# Interface mutations in a minibinder against a Biomphalaria glabrata receptor

The target was the G-protein coupled receptors family 2 profile 1 domain-containing protein from Biomphalaria glabrata.

Target sequence: ELIQILVAAAMTQVERIVHSMTVEQREKREQAILACTKAVYDIDPNEIFCNMTIDISCWPPTRANSTVAIQCFEHDGTNPKHKARRHCSENGIWSRIDFTDCFIEDPVVDPVM

Starting minibinder: MDFFERMKSYFDEIMEKVDDPEARRKVKEAVMSYLLSRQEELRKSPDPDSPENRRLNKEITRAMYYVPDEEN

All structures and outcomes below were predicted by computation, and none was measured in an assay.

## Binder helix 2 and its helix 3 neighbours

With M32L and N57T, predicted binding came out far stronger than for the starting design. Leu32 kept methionine's packing against target Gln13, Arg16 and Ile17, while Thr57 rested on target Asp76, which asparagine had only grazed. Binder Gln39 gained a hydrogen bond to target His75, and binder Arg43 engaged the target's Ser20 backbone and Asp76 carboxylate. Neither mutation was tested alone, and together they formed the baseline.

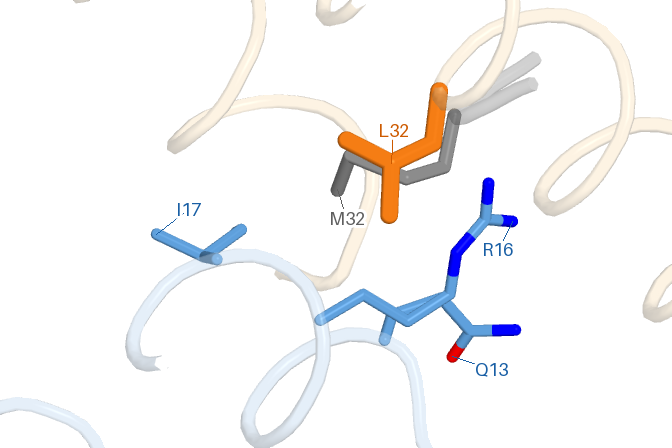
M32L beside target Gln13, Arg16 and Ile17, with the old side chain gray, the new one orange and target residues blue. Here and below, any dashes link polar atoms that lie close in one sampled model; the text counts only contacts that most of the models share.

The next candidate carried Q39E, and its predicted affinity fell sharply. Binder Gln39 had hydrogen-bonded to target His75, but the mutant could not be placed reliably. Glutamate lacks the amide's hydrogen-bond donor, and its charge may have been unwelcome near target Asp76.

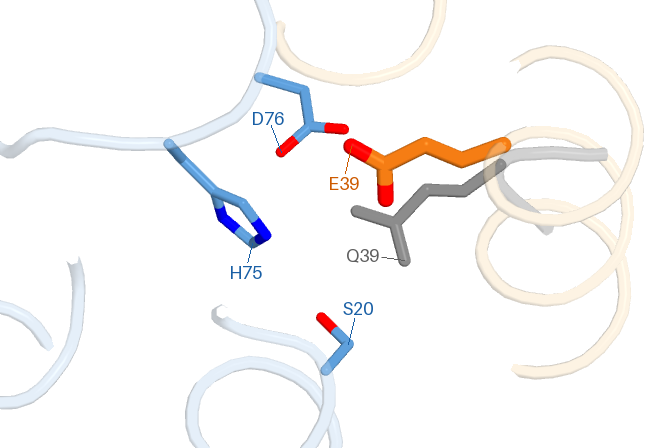
Q39E overlaid on the baseline pose, near target Ser20, His75 and Asp76.

For the S33L and R43N candidate, binding was expected to be far weaker than the baseline's. No dependable complex emerged. Leucine could not retain serine's hydrogen bond to target Arg16, nor asparagine the salt bridge to target Asp76, so either loss could have been responsible.

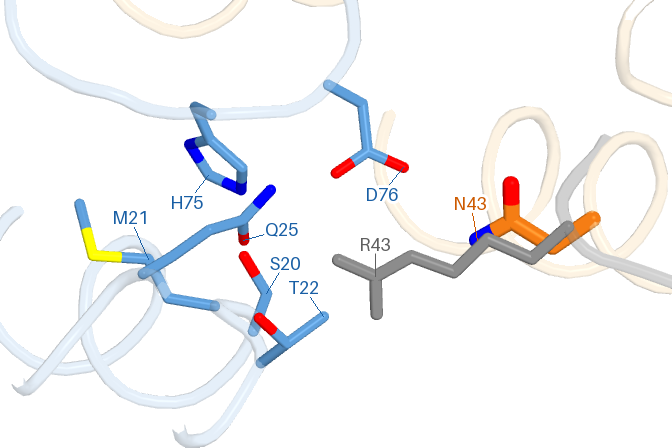
R43N overlaid on the baseline pose, near target Ser20, Gln25 and Asp76.

With R25W and L36W, modelled binding came out much weaker. Trp25 only skimmed the target, while Trp36 extended leucine's contact with target Arg16 to His19 and Ser20. However, binder Leu32 lost target Arg16 and Ile17, and binder Met64 also lost Ile17, suggesting that added bulk displaced the existing packing.

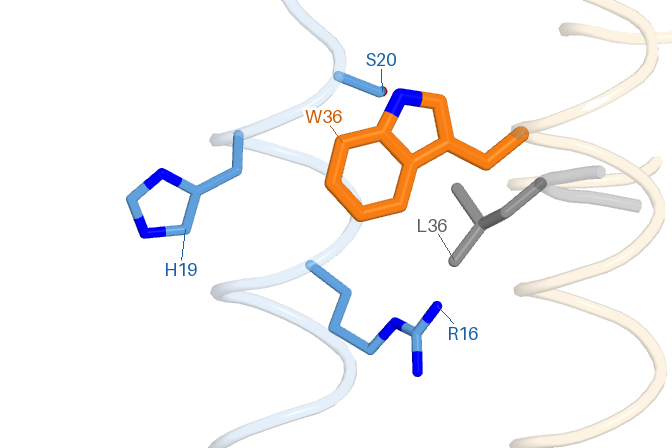
L36W beside target Arg16, His19 and Ser20.

The binder was then modified through Q39I, R43K and P68L, and its computed affinity dropped steeply. Its placement was uncertain. The mutations removed the amide bonded to target His75, shortened the side chain reaching target Ser20 and Asp76, and replaced the proline lying against target Gln13 and Ile17. Their effects could not be separated.

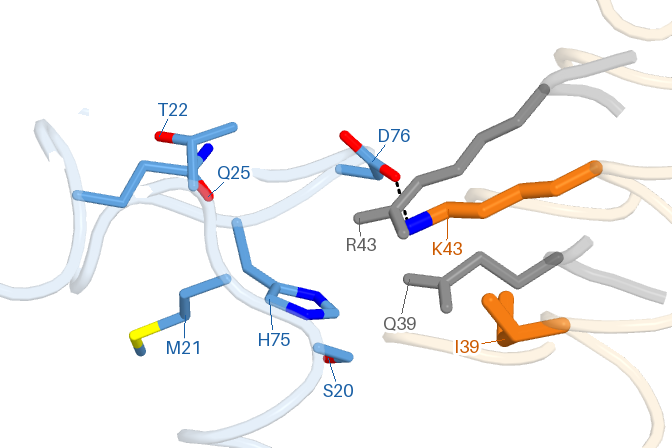
R43K and Q39I near target Ser20, Gln25, His75 and Asp76.

## Binder helix 3 and the target's aromatic patch

For the M64Q candidate, binding was expected to be stronger than the baseline's, and the mutation was kept. Gln64 lay against target Ile17 as methionine had. Binder Gln39 switched its hydrogen bond from target His75 to Ser20, and binder Tyr65 exchanged target Ile17 and Phe73 for Phe103. The benefit may therefore have come from these shifts in neighbouring residues.

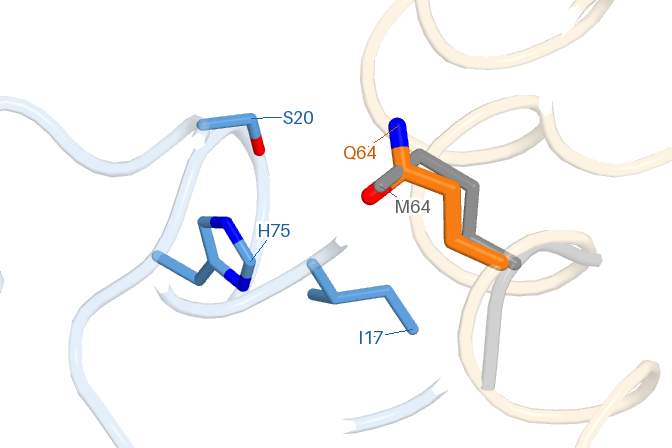
M64Q with target Ile17, Ser20 and His75.

With E29D and Y65W, predicted binding came out far weaker than for this baseline. Glu29 had made only glancing contact, whereas Tyr65 had nestled against target Ile56, His75, Phe99 and Phe103 and hydrogen-bonded to His75. Without a trustworthy model of the new complex, the cause remained open.

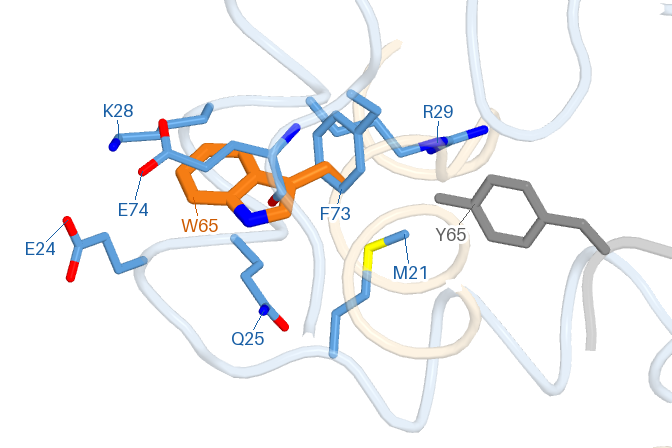
Y65W overlaid on the baseline pose, with target Met21, Gln25 and Phe73 among the residues drawn.

Another candidate introduced R62H and E70A, and its modelled affinity fell substantially. Arg62 had lain against target Phe103, while Glu70 had no lasting partner. The shorter histidine may have missed that ring, although the complex was too uncertain to tell.

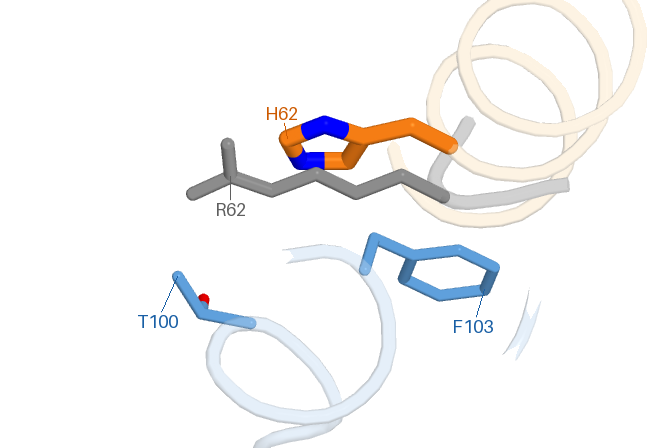
R62H near target Thr100 and Phe103.

For L42V, Q64I and Y65F together, binding was expected to be weaker than the baseline's. Binder position 42 stayed off the interface, and Ile64 still touched target Ile17. Phe65 remained among the target's aromatic residues but lost Phe103 and, lacking a hydroxyl, the hydrogen bond to His75. The bond from binder Gln39 to target Ser20 also disappeared, so lost polar contacts plausibly contributed.

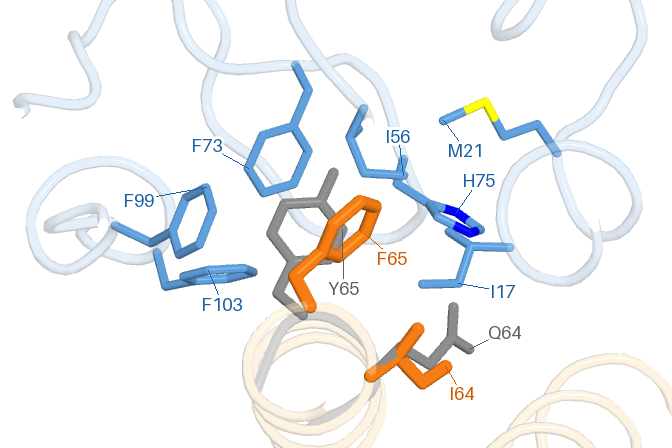
Y65F and Q64I with target Ile17, Phe73, His75, Phe99 and Phe103.

With M7I and Y65W, computed binding came out far weaker, and no clear binding arrangement was found. Met7, in helix 1, had made no consistent target contact. Both candidates with tryptophan at the aromatic patch had now fared badly, but each carried a second mutation that confounded its effect.

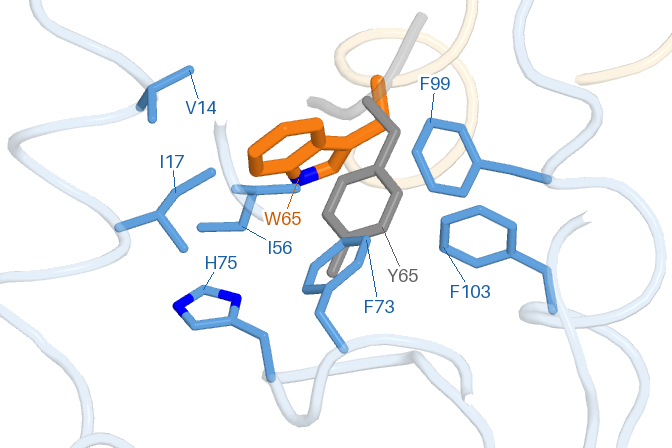
Y65W with target Ile56, Phe73, His75, Phe99 and Phe103.

The binder next received K58R, Y65W and E70A, and its predicted affinity rose, so all three joined the baseline. Trp65 kept tyrosine's partners and the hydrogen bond to target His75, and added target Phe73, Thr78 and Cys102. Arg58 preserved lysine's salt bridge to target Glu105 and added packing against Phe103 and Glu105, while Ala70 merely brushed target Arg96. The larger ring apparently depended on its context, perhaps on Arg58 sharing target Phe103.

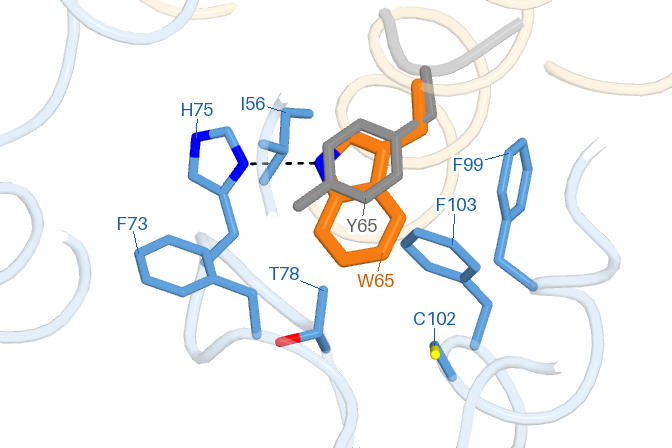
Y65W among target Ile56, Phe73, His75, Thr78, Phe99, Cys102 and Phe103.

## Polar contacts around target Glu105, Arg16 and Arg96

For the Q39S and R58L candidate, binding was expected to be far weaker than the baseline's. It had no well-defined position on the target. Leucine gave up the charge that paired with target Glu105, and serine was possibly too short to keep glutamine's bond to target Ser20.

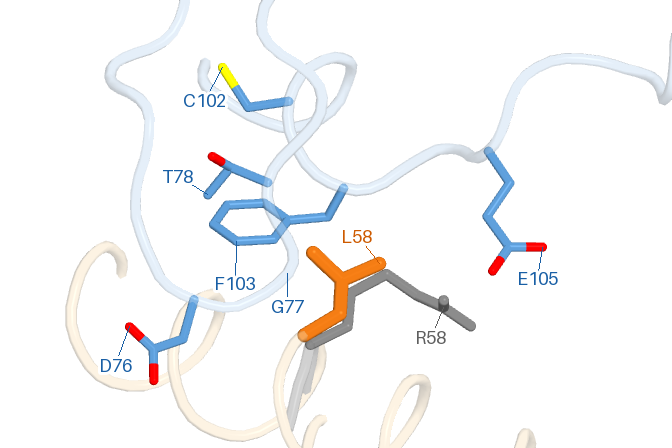
R58L overlaid on the baseline pose, near target Gly77, Phe103 and Glu105.

With E29D and E71P, predicted binding came out stronger, and both were carried forward. By this stage binder Glu29 had hydrogen bonds to target Gln13 and Arg16 and a salt bridge to Arg16, all of which aspartate preserved. Pro71 settled against target Arg96, where glutamate had no stable contact, and may have stiffened the binder's tail. Binder Thr61 and Asp69 also gained packing against target Asp76 and Ile97, respectively.

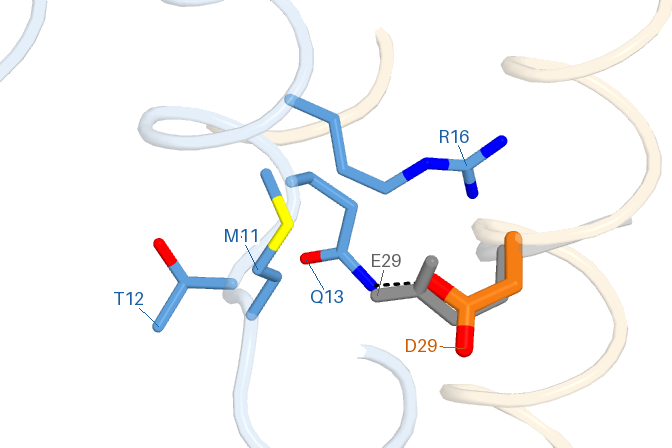
E29D beside target Met11, Thr12, Gln13 and Arg16.

The following candidate carried L32R and D69L, and its computed affinity fell sharply, with no reliable complex. Arginine put a positive charge where leucine had packed against target Arg16 and Ile17. Leu69 could not reproduce aspartate's salt bridge to target Arg96. Either change could have spoiled the charge match with the target's arginines.

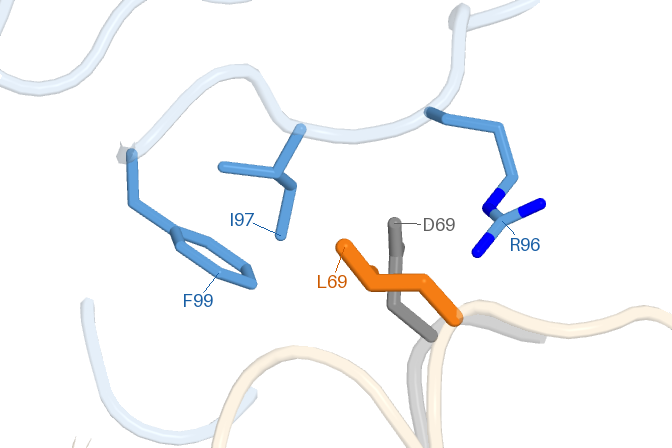
D69L overlaid on the baseline pose, near target Arg96, Ile97 and Phe99.

## The aromatic patch, its flanks and the binder scaffold

For the R62Q and W65F candidate, binding was expected to be far weaker than the baseline's. Gln62 still touched target Phe103. Phe65 gained target Ile17 but lost Thr78, Cys102, Phe103 and the hydrogen bond to His75. As with Y65F, this suggested that a ring without a donor suited the patch less well.

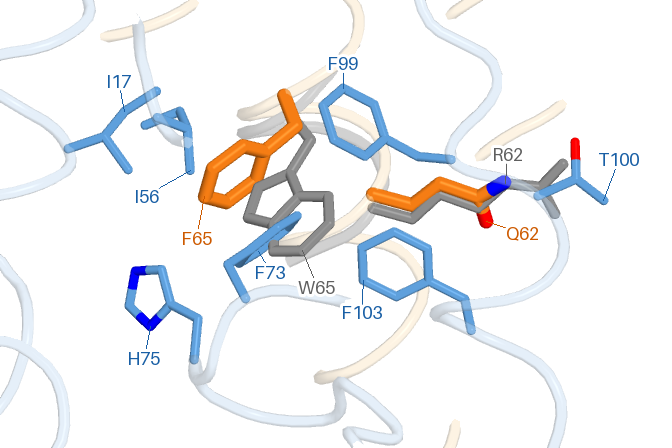
W65F and R62Q with target Ile17, Phe73, His75, Phe99 and Phe103.

With M7I, E16S and R38K, modelled binding came out weaker. None of these positions engaged the target consistently before or after. Binder Thr61 and Tyr66 nevertheless lost packing against target Asp76 and Phe99, respectively, an apparently indirect effect that the contacts did not explain.

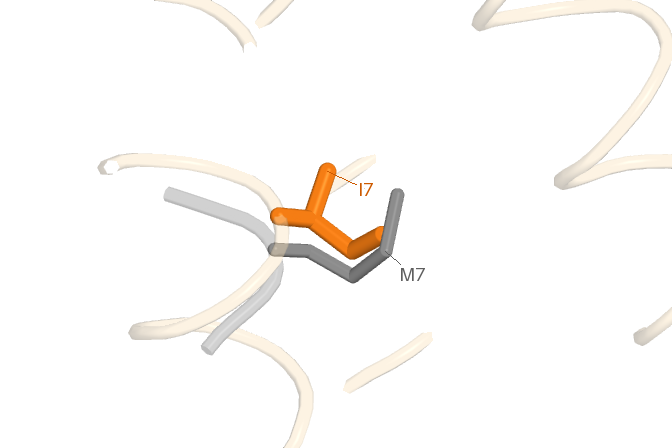
M7I, with no target residue close enough to draw.

The binder was also modified through D29Y and S33D, and its predicted affinity fell. Tyr29 traded aspartate's polar bonds with target Gln13 and Arg16 for packing and a hydrogen bond to the target's Met11 backbone. Asp33 formed a salt bridge to target Arg16 in place of serine's hydrogen bond, but relocating the acid seemingly did not compensate.

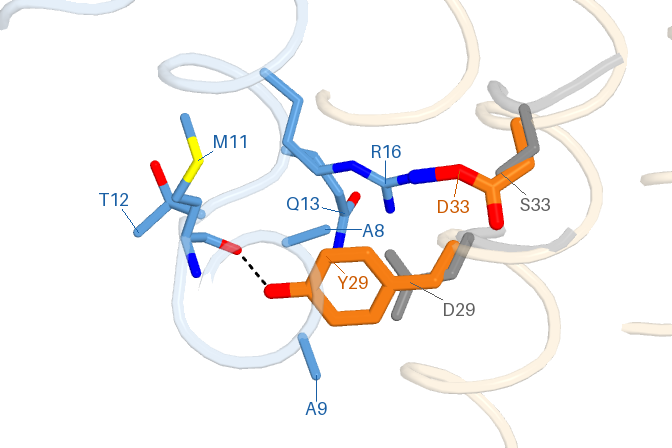
D29Y and S33D beside target Met11, Gln13 and Arg16.

For the D29A and R58Y candidate, binding was expected to be far weaker than the baseline's. The mutations removed the charges that paired with target Arg16 and Glu105, which may explain why no credible complex was obtained.

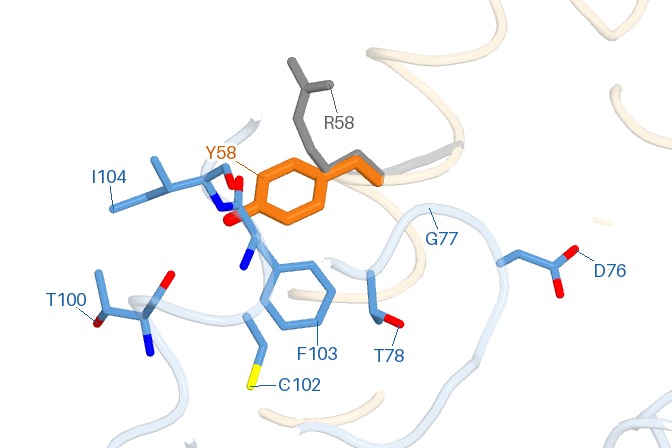
R58Y overlaid on the baseline pose, near target Asp76, Gly77 and Phe103.

## The whole interface

The best design was the candidate that added E29D and E71P to M32L, N57T, M64Q, K58R, Y65W and E70A. Its interface was confidently modelled, and its predicted binding was far stronger than the starting design's.

Final sequence: MDFFERMKSYFDEIMEKVDDPEARRKVKDAVLSYLLSRQEELRKSPDPDSPENRRLTREITRAQWYVPDAPN

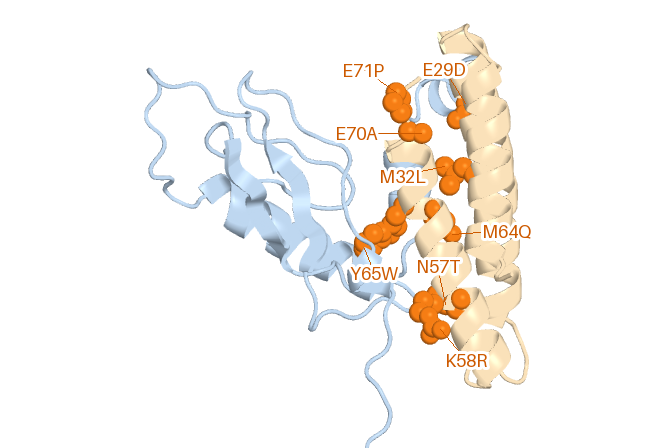
The final complex, with the target pale blue, the binder pale orange and side chains that differ from the start as orange spheres.

The predictions favored an aromatic hydrogen-bond donor at binder position 65, facing target His75 and the surrounding phenylalanines. Tryptophan reached furthest but succeeded only in designs that also had Arg58 and Ala70. Binder Leu32, Leu36 and Pro68 supplied compact nonpolar packing along target Gln13, Arg16 and Ile17, while binder Thr57 and Thr61 lay against target Asp76.

They also favored complementary charges: binder Asp29 and Asp69 opposite target Arg16 and Arg96, and binder Arg43 and Arg58 opposite target Asp76 and Glu105. Single mutations supported glutamine over glutamate at binder position 39 and over methionine at 64. Combined mutations, which gave less certain evidence, argued against removing those charges, adding bulk at binder position 36, placing a positive charge at 32 or using phenylalanine at 65.